Antibody mutations against a YCII-related domain-containing protein

The target is a YCII-related domain-containing protein from Gordonia amarae.

Target sequence: MTFLLVNTLRADASGDARTEFRDAHIAHVQRNVESGLVTSLSRLFDTDGTTLIGGHFLLDTDSAAAAQAFYEQDPYVREGIWESTLMAKAEIVTPGAPPPPAVS

Starting antibody Fv, with each chain numbered sequentially: VH: EVQLQQSGADLVKPGASVKLSCTASGFTFTKYYMHWVKQRPEQGLEWIGRINTNNGETKYDPKFQGKATITTDTSSNTAYLQLSSLTSEDTAVYYCASSDILTLYGMEYWGQGTSVTVSS VL: DIQMTQSPASLSASVGETVTITCRASGNVGDDLAWYQQKQGKSPQLLVYSVNKLADGVPSRFSGSGSGTQYSLKINSLQPEDFGSYYCQHTLVVPWTFGGGTKLEIK

Structure prediction before any mutation:
């Protein structure tokens, strides 16, 4: 089992506020990629594909305490740059092989 | 330290292909995007595309779709740029550059450039 | 695609002067904005990242500012080594397009 986090940027988090804490946020993420805790991450955009609206993480742990600590240690959480977060325990399901492509 | 060493200058004929190389040292190759950038004589910089050295995924500026092909050999820490169907418009200096996949701060390290001349 | 419009295209200035180069994005690039310096005959070098963060070894007379779609690079008290070309670039989404460049020449 893994933990899934979906973080939403505060609507006014462009400019100086996000920039000020970006290095600390990246350092937090980098440490947890290196430790193997973070196994997947994404930048999330709205449907126009050019407006950043959030971030996504998968955490390789069964521990809710470890997932909560990762969340709480994020500078973007402490500074309110992540406006909201969905945290859920997830089972990753890998679909079966697709059928062979049709002959064209 | 960190170095991106590019292959030497090429003089090529119109219609041919060329393959440029960029060998990295001094950092963990699979933590970086490798980018290619074109600069025509007395002109500005054009971003061609990048490859994710960890998973091989490529992205290109639409202007270079079909012209440029970016590949890697992770065993030798080398990225390649292949340019096909060369014309005089392809005469330029080509740079490789690297950016950290996690930070996306920009192109932190640059190669010395490779001059490609397409002569008629 | 997001286009970067850089101005001026060329600029003449004297040592000791203060200059400002501007860059406009066709869409909001937030803090995903970098500046590069390219001296004659050399490779570009990262100068500023994340709008206003100086790359290692860059003197404090350089400063970046801006947000949304409007960005500036300011060089206080120009030195002889500052003459060359400057480029902005966004790093929000591919393609990572450059501005057209600004050639800074000695007056």
């Amino acid at each position: 089992m893994t933990f899934l986090l979906v973080n939403t940027l505060r609507a006014d988090a462009s400019g100086d506020a996000r920039t000020e804490f970006r290095d600390a946020h990246i350092a937090h993420v980098q440490r947890n990629v290196e430790s193997g805790l973070v196994t997947s991450l994404s930048r999330l955009f709205d449907t126009d594909g050019t407006t950043l609206i959030g971030g996504h993480f998968l955490l390789d742990t069964d521990s809710a305490a470890a997932a909560q600590a990762f969340y709480e240690q994020d500078p973007y959480v402490r500074e309110g740059i992540w406006e909201s977060t969905l945290m859920a325990k997830a089972e990753i399901v890998t679909p079966g092989a697709p059928p062979p492509p049709a002959v064209s | 330290e960190v170095q991106l060493q590019q292959s030497g200058a090429d003089l090529v004929k119109p219609g041919a292909s060329v393959k440029l190389s960029c060998t990295a040292s001094g950092f963990t190759f699979t933590k970086y995007y490798m980018h290619w950038v074109k600069q025509r004589p007395e002109q500005g910089l054009e971003w061609i595309g990048r490859i994710n050295t960890n998973n091989g995924e490529t992205k290109y500026d639409p202007k270079f779709q079909g012209k440029a092909t970016i590949t890697t050999d992770t065993s030798s820490n080398t990225a390649y740029l292949q340019l096909s169907s060369l014309t005089s418009e392809d005469t330029a200096v080509y740079y490789c550059a690297s950016s950290d996949i996690l930070t996306l701060y920009g192109m932190e390290y640059w190669g010395q450039g490779t001059s490609v001349t397409v002569s008629s | 695609d997001i286009q970067m419009t850089q101005s001026p295209a060329s600029l003449s200035a004297s040592v000791g002067e203060t200059v400002t180069i501007t860059c406009r994005a066709s869409g909001n690039v937030g803090d995903d904005l970098a500046w590069y310096q390219q001296k004659q005959g050399k490779s570009p070098q990262l100068l500023v990242y994340s709008v206003n963060k100086l790359a290692d070894g860059v003197p404090s007379r350089f400063s970046g500012s801006g947000s949304g779609t409007q960005y500036s690079l300011k060089i206080n008290s120009l030195q002889p080594e500052d003459f060359g070309s400057y480029y902005c670039q966004h790093t929000l989404v591919v393609p990572w397009t450059f501005g057209g460049g600004t050639k800074l020449e000695i007056k």

All structures and effects on binding described here are computed, not measured.

Trial 1 applies light Ser50Gln + Lys53Gln to the starting design, the initial reference. In CDR-L2, Ser50 grazes target Thr19 and Arg22, while Lys53 packs against Thr19 and hydrogen-bonds to its backbone. The variant ranks worse. No reliable pose emerges, so the new contacts are unknown. Losing the lysine's reach and charge may matter, but the two mutations cannot be separated.

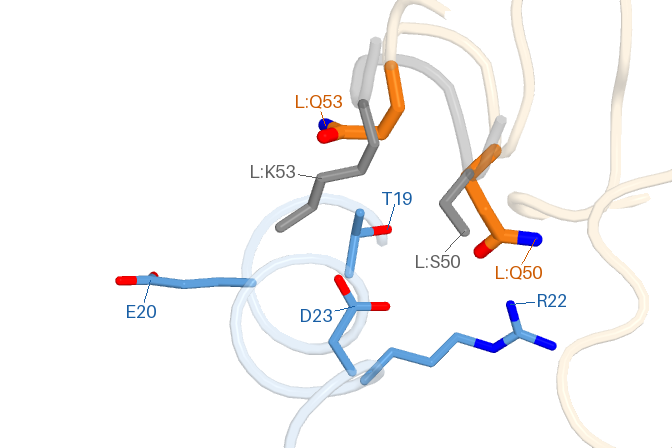
Light Ser50Gln + Lys53Gln with target Thr19, Glu20, Arg22 and Asp23, showing old side chains in gray, new ones in orange and target residues in blue. Here and below, any dashes link polar atoms that lie close in one sampled model; a bond that most other predictions lack is treated as absent in the text.

Trial 2 is light Tyr49Trp, at a framework position where the tyrosine only brushes target Asp23. Predicted affinity falls. The tryptophan packs against Asp23, and elsewhere heavy Lys31 loses its salt bridge to target Glu34. A larger, mostly nonpolar ring is probably a poor neighbor for a carboxylate, covering it without balancing its charge.

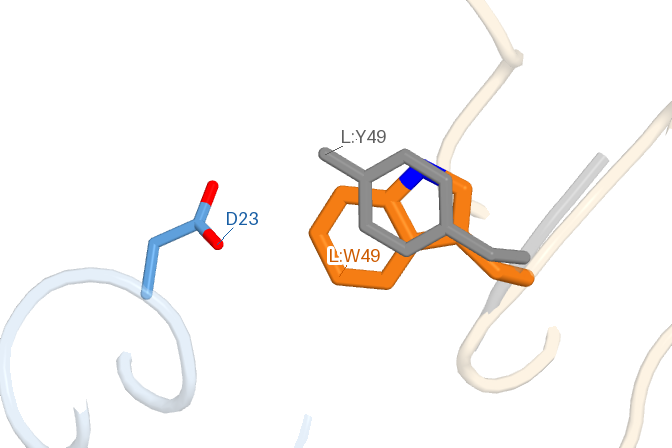
Light Tyr49Trp with target Asp23.

Trial 3 makes light Asp31Gln in CDR-L1. The aspartate forms salt bridges with target Arg18 and Arg22, hydrogen-bonds to Thr19, and packs on Thr19 and Arg22; its backbone also bonds to Arg22. This design is predicted to bind more weakly, and its placement on the target is uncertain. Glutamine is both neutral and longer, and either difference could upset this close polar network.

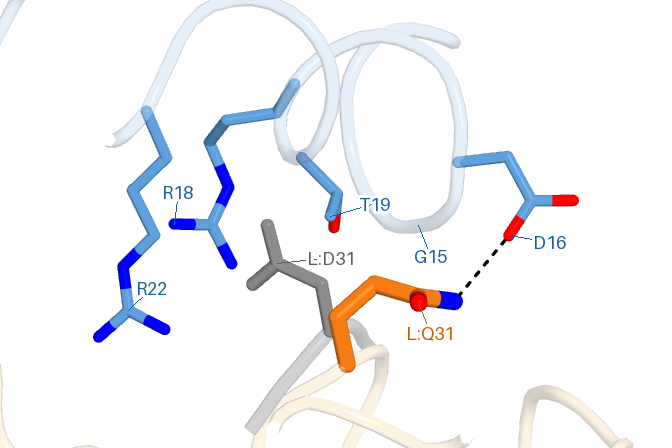
Light Asp31Gln with target Gly15, Asp16, Arg18, Thr19 and Arg22.

Trial 4 combines heavy Tyr105Phe + light Leu92Val. Tyr105, in CDR-H3, lies against target Arg22 and hydrogen-bonds to Asp23. Leu92, in CDR-L3, packs on target Phe45 and bonds through its backbone to Arg43. The modelled interface deteriorates sharply, leaving no dependable pose. Phenylalanine lacks the hydroxyl that can bond to Asp23, and valine may be too short to reach Phe45; either could contribute.

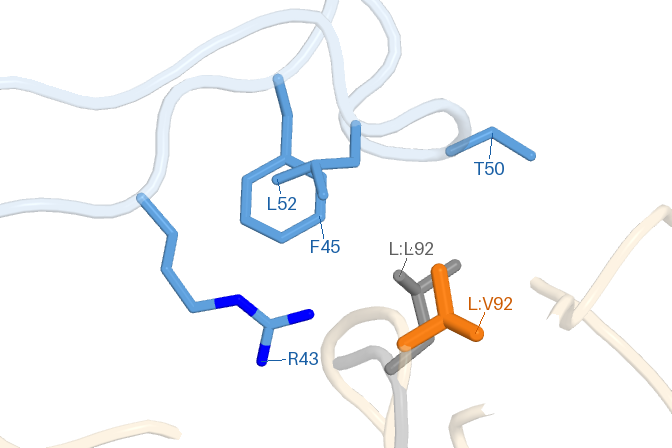
Light Leu92Val with target Arg43, Phe45, Thr50 and Leu52.

Trial 5 tests heavy Leu102Met + light Asp31Asn. Leu102, in CDR-H3, rests on target Gln30 and Leu41, and Asp31 pairs with target Arg18 and Arg22. The pair ranks worse and cannot be placed with confidence. Asparagine keeps the size of aspartate but drops its charge, which suggests that the charge helps here, although the more flexible methionine could also be responsible.

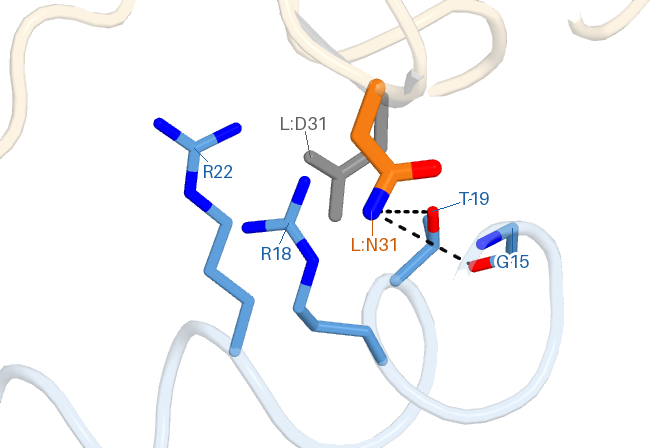
Light Asp31Asn with target Gly15, Arg18, Thr19 and Arg22.

Trial 6 is heavy Asn55Asp + Thr103Gly. Asn55, in CDR-H2, has no lasting target contact. Thr103, in CDR-H3, packs on target Ile26 and makes a backbone hydrogen bond to Arg22. Predicted affinity falls steeply, and the binding mode is unresolved. Glycine removes the side chain that meets Ile26 and may loosen the loop, though the added charge at position 55 is not tested separately.

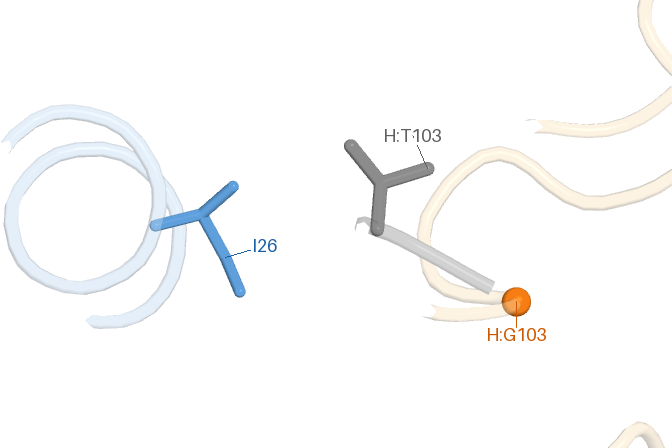
Heavy Thr103Gly with target Ile26, the variant laid onto the reference pose.

Trial 7 introduces light Tyr49Ser, replacing the ring that skims target Asp23. Predicted affinity is essentially unchanged, and the reference stays. Serine makes no steady target contact, so the tyrosine apparently adds little. The salt bridge from heavy Lys31 to target Glu34 disappears again, suggesting that it is dispensable and does not explain the tryptophan result.

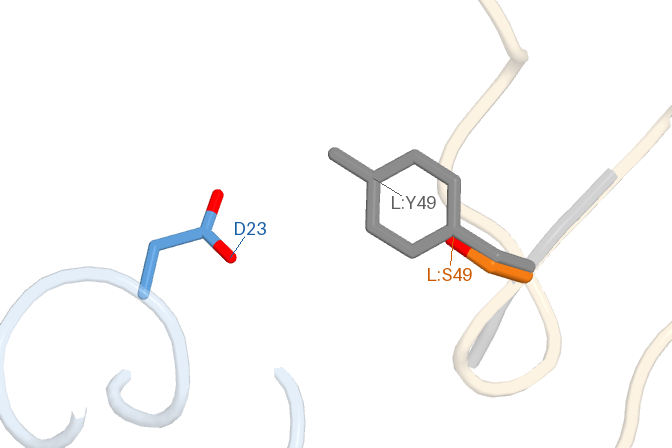
Light Tyr49Ser with target Asp23.

Trial 8 pairs heavy Thr53Pro + Thr103Gly. Thr53, in CDR-H2, does not consistently touch the target, whereas Thr103 contacts target Ile26 and Arg22. The design is predicted to bind more weakly, with no trustworthy pose. A second setback with Gly103 points toward a role for the threonine, but proline could independently distort CDR-H2.

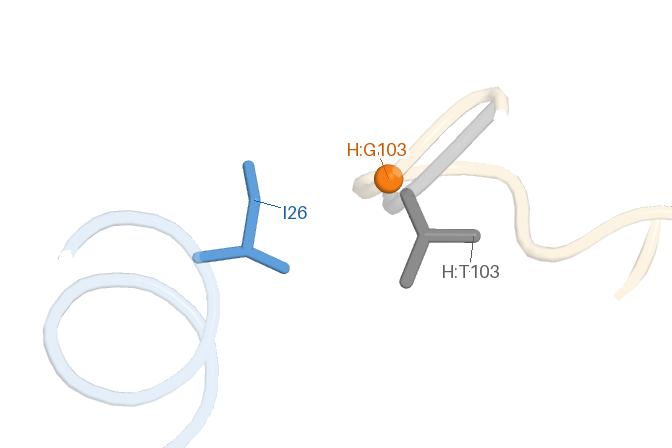
Heavy Thr103Gly with target Ile26.

Trial 9 makes light Tyr49Arg, at the position in marginal contact with target Asp23. The modelled interface improves, and this variant becomes the reference. Arg49 forms a salt bridge with Asp23. Light Ile2 also gains packing on target Thr50, while heavy Lys31 again lets go of target Glu34. Charge complementarity is the likely reason: serine offers Asp23 nothing and tryptophan only bulk, whereas arginine reaches it with an opposite charge.

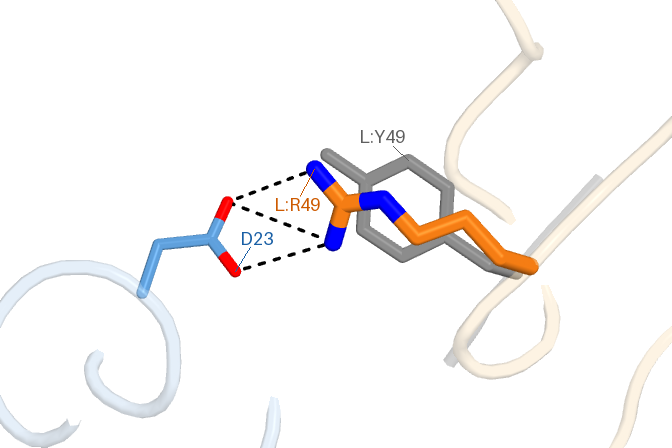
Light Tyr49Arg with target Asp23.

Trial 10 applies heavy Leu104Asn + light Arg49Tyr. Leu104, in CDR-H3, packs against target Arg43, and Arg49 pairs with target Asp23. The variant ranks far worse. Asn104 makes only glancing contact with Arg22 and Arg43, and Tyr49 offers Asp23 a hydrogen bond in place of the salt bridge. Light Asp31 stops packing on target Thr19; light Lys53 takes up packing there, and heavy Lys31 regains target Glu34. The reversion presumably gives back the earlier gain, and losing nonpolar contact with Arg43 may add to the cost.

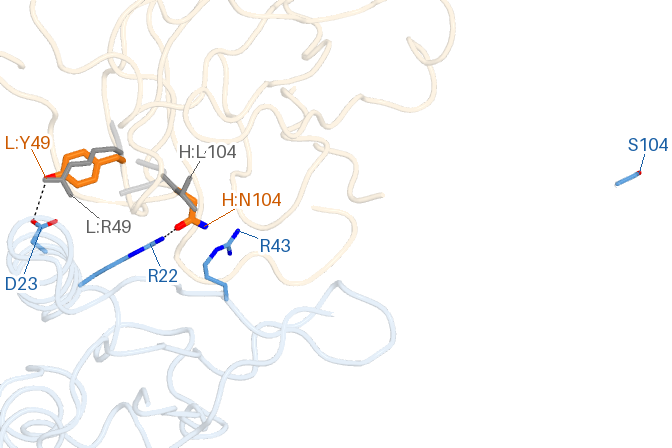
Heavy Leu104Asn + light Arg49Tyr with target Arg22, Asp23 and Arg43.

Trial 11 is heavy Asn55Arg + light Thr91Ser. Asn55 has no stable contact with the target, and Thr91, in CDR-L3, just grazes target Arg43. Predicted affinity falls. Arg55 finds no partner and Ser91 still only grazes Arg43, while light Ile2 loses its packing on target Thr50. These small contact changes do not clearly explain the result.

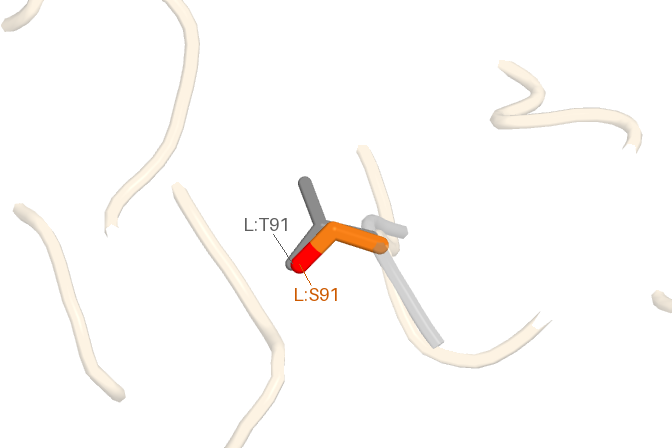
Light Thr91Ser, with no target residue near enough to be drawn.

Trial 12 combines heavy Leu102Trp + light Asp32Arg. In the current reference, Leu102 packs on target Gln30, Val33 and Leu41, and Asp32, in CDR-L1, forms salt bridges with target Arg22 and Arg43. The design is predicted to bind much more weakly, and no convincing pose is found. Putting a positive charge between two arginines probably turns attraction into repulsion, and tryptophan may also be too large for the leucine's site.

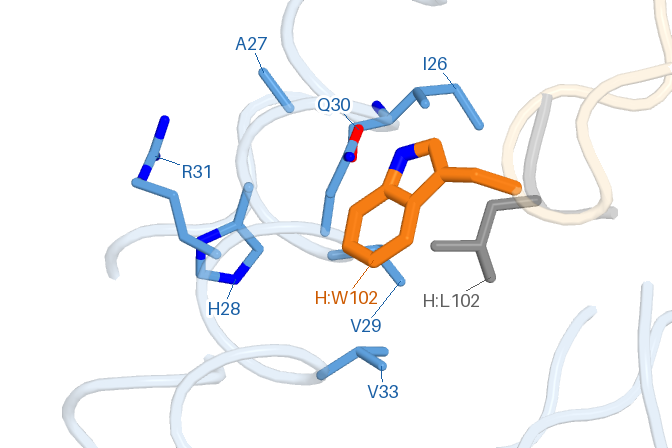
Heavy Leu102Trp with target Ile26, Val29, Gln30 and Val33, the variant laid onto the reference pose.

Trial 13 tests light Gly30Asp + Arg49Tyr. Gly30, in CDR-L1, lightly touches target Arg18, and Arg49 holds the salt bridge to target Asp23. The modelled interface deteriorates markedly. Asp30 gains a salt bridge and a backbone hydrogen bond to Arg18, but light Asp31 loses its own bridge to Arg18 and its packing on Arg22, ending up near the like-charged target Asp16. Tyr49 hardly reaches Asp23, which pairs with light Lys53 instead, and light Ile2 leaves target Thr50. Asp30 seems merely to take over its neighbor's partner, and its effect cannot be separated from the loss of Arg49.

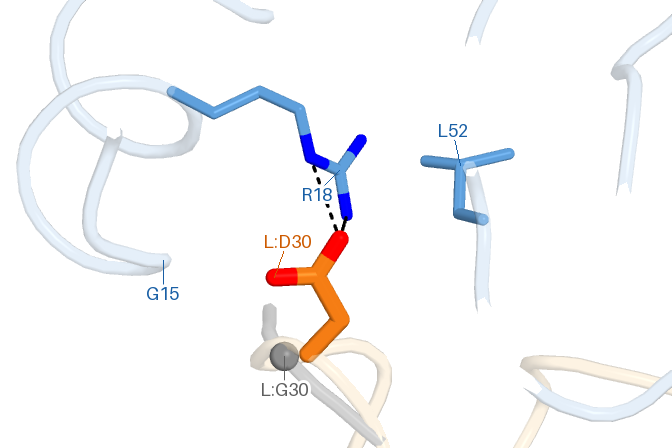
Light Gly30Asp with target Gly15, Arg18 and Leu52.

Trial 14 makes heavy Tyr33Trp + Leu102Tyr. Tyr33, in CDR-H1, has no persistent target contact, while Leu102 sits against target Gln30, Val33 and Leu41. This combination ranks worse. Trp33 still makes no steady contact and Tyr102 keeps the leucine's partners, but heavy Tyr105 no longer packs on target Arg22. The bulkier rings may shift CDR-H3 without reaching any new surface, though the contacts leave the cause uncertain.

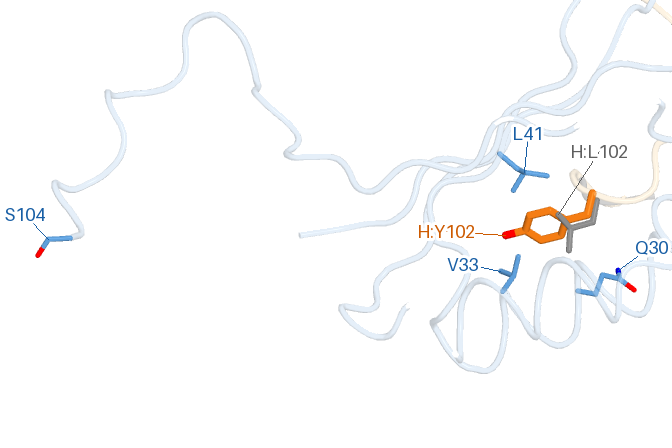
Heavy Leu102Tyr with target Gln30, Val33 and Leu41.

Trial 15 applies heavy Leu102Ile + light Gly30Gln. Leu102 covers target Gln30, Val33 and Leu41, and Gly30 has only a faint contact with target Arg18. Predicted affinity rises, and both mutations enter the reference. Ile102 keeps Gln30 and Val33 but gives up Leu41. Light Gln30 bonds through its backbone to Arg18, packs on target Leu52 and hydrogen-bonds to that residue's backbone. Light Asp31 loses its bridge to Arg18 and sits near target Asp16, heavy Tyr105 stops packing on target Arg22, and light Ile2 leaves target Thr50. Similar losses accompanied earlier setbacks, so they are evidently not decisive alone. The glutamine's reach to Leu52 is a plausible source of the gain, but isoleucine may share the credit.

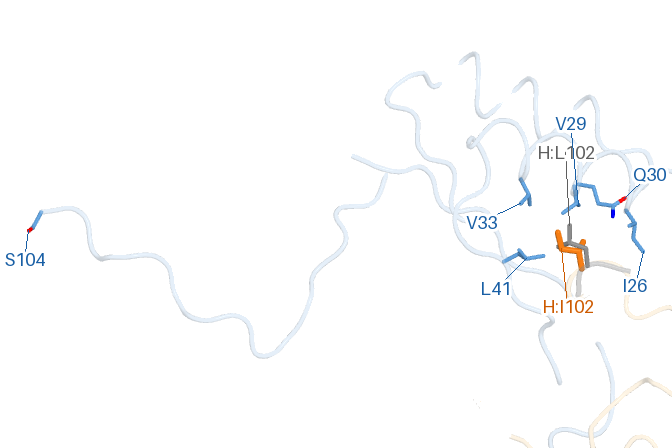
Heavy Leu102Ile with target Ile26, Gln30, Val33 and Leu41.

Trial 16 is light Asn28Ile + Asp31Glu, both in CDR-L1. Asn28 makes no regular target contact. Asp31 now packs on target Gly15 and Thr19, hydrogen-bonds to Thr19 and lies close to Asp16. The variant is predicted to bind far more weakly. Ile28 brushes target Thr50, and Glu31 packs on and forms salt bridges with Arg18 and Arg22. However, the pose shifts: light Gln30 loses its hydrogen bonds to target Arg18 and Leu52, and heavy Tyr105 loses packing on target Ile26. The longer acid may reach the arginines at the expense of the surrounding fit, although Ile28 could contribute too.

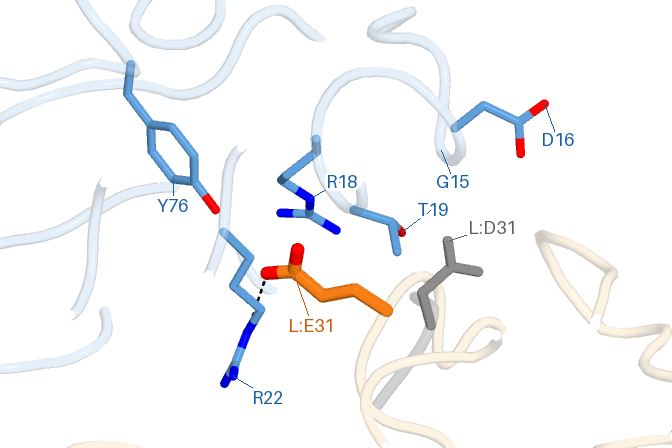
Light Asp31Glu with target Gly15, Asp16, Arg18, Thr19 and Arg22.

Trial 17 combines light Ser50Glu + Val93His. Ser50 is at the edge of contact with target Thr19 and Arg22, and Val93, in CDR-L3, packs on target Phe45. The design ranks better and becomes the reference. Glu50 packs on Thr19 and forms a salt bridge with Arg22, despite lying near the like-charged Asp23, while light Asp32 gives up its bridge to Arg22. His93 packs on both Phe45 and target Thr50. Light Gln30 adds a hydrogen bond to the backbone of target Ser14, and light Asp31 trades its bond to Thr19 for packing on target Asp16 and a bond to its backbone. The charge on Glu50, absent from the glutamine tried earlier, and the broader surface of histidine could each help; neither is tested alone.

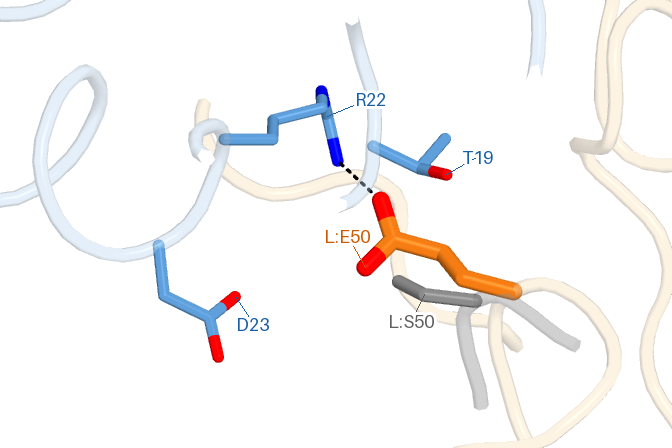
Light Ser50Glu with target Thr19, Arg22 and Asp23.

The best design overall carries heavy Leu102Ile and light Gly30Gln + Tyr49Arg + Ser50Glu + Val93His. It ranks far better than the starting design, and its interface is predicted with confidence.

Final sequence: VH: EVQLQQSGADLVKPGASVKLSCTASGFTFTKYYMHWVKQRPEQGLEWIGRINTNNGETKYDPKFQGKATITTDTSSNTAYLQLSSLTSEDTAVYYCASSDIITLYGMEYWGQGTSVTVSS VL: DIQMTQSPASLSASVGETVTITCRASGNVQDDLAWYQQKQGKSPQLLVREVNKLADGVPSRFSGSGSGTQYSLKINSLQPEDFGSYYCQHTLHVPWTFGGGTKLEIK

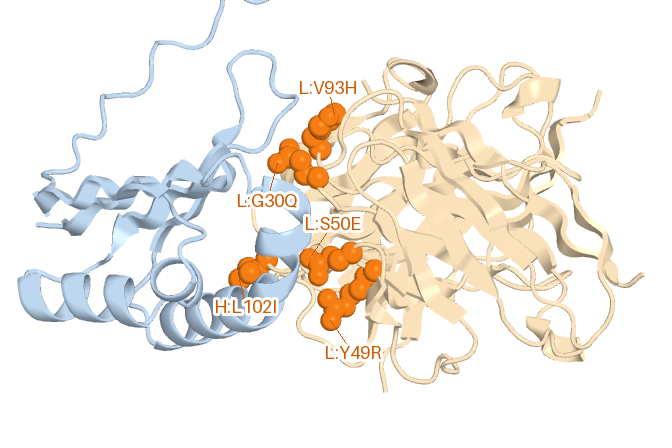
The final complex, with the target in pale blue, the binder in pale orange and the side chains that differ from the start as orange spheres.

For this target, the predictions favor a light chain that matches the charges of a helical face. Target Asp23 suits a long, positive side chain at light 49, the only gain isolated by a single mutation, supported by light Lys53 and a hydrogen bond from heavy Tyr105. The target's arginines suit acids: light Glu50 meets Arg22, and light Asp32 ends up bridging Arg18 and Arg43. A long, neutral polar residue at light 30 reaches the backbones of target Ser14 and Leu52. At light 31, the short aspartate fares best, finally nestling against target Gly15, Asp16 and Thr19.

Around these polar contacts, the predictions favor moderately sized side chains for packing. Heavy Ile102 covers target Ile26, Gln30 and Val33, heavy Thr103 bonds through its backbone to Arg22, and heavy Leu104 lies against Arg43. Light Leu92 and His93 cover target Phe45, with the Leu92 backbone bonding to Arg43 and His93 extending to Thr50.

The predictions disfavor tryptophan at light 49 and glutamine at light 31. With less certainty, because the mutations came in pairs, they also argue against other replacements of light Asp31, a positive charge at light 32, aromatic rings at heavy 102, glycine at heavy 103 and a small polar residue at heavy 104. A new salt bridge is not enough on its own, since the variants that added one while disturbing neighboring contacts could still rank far worse.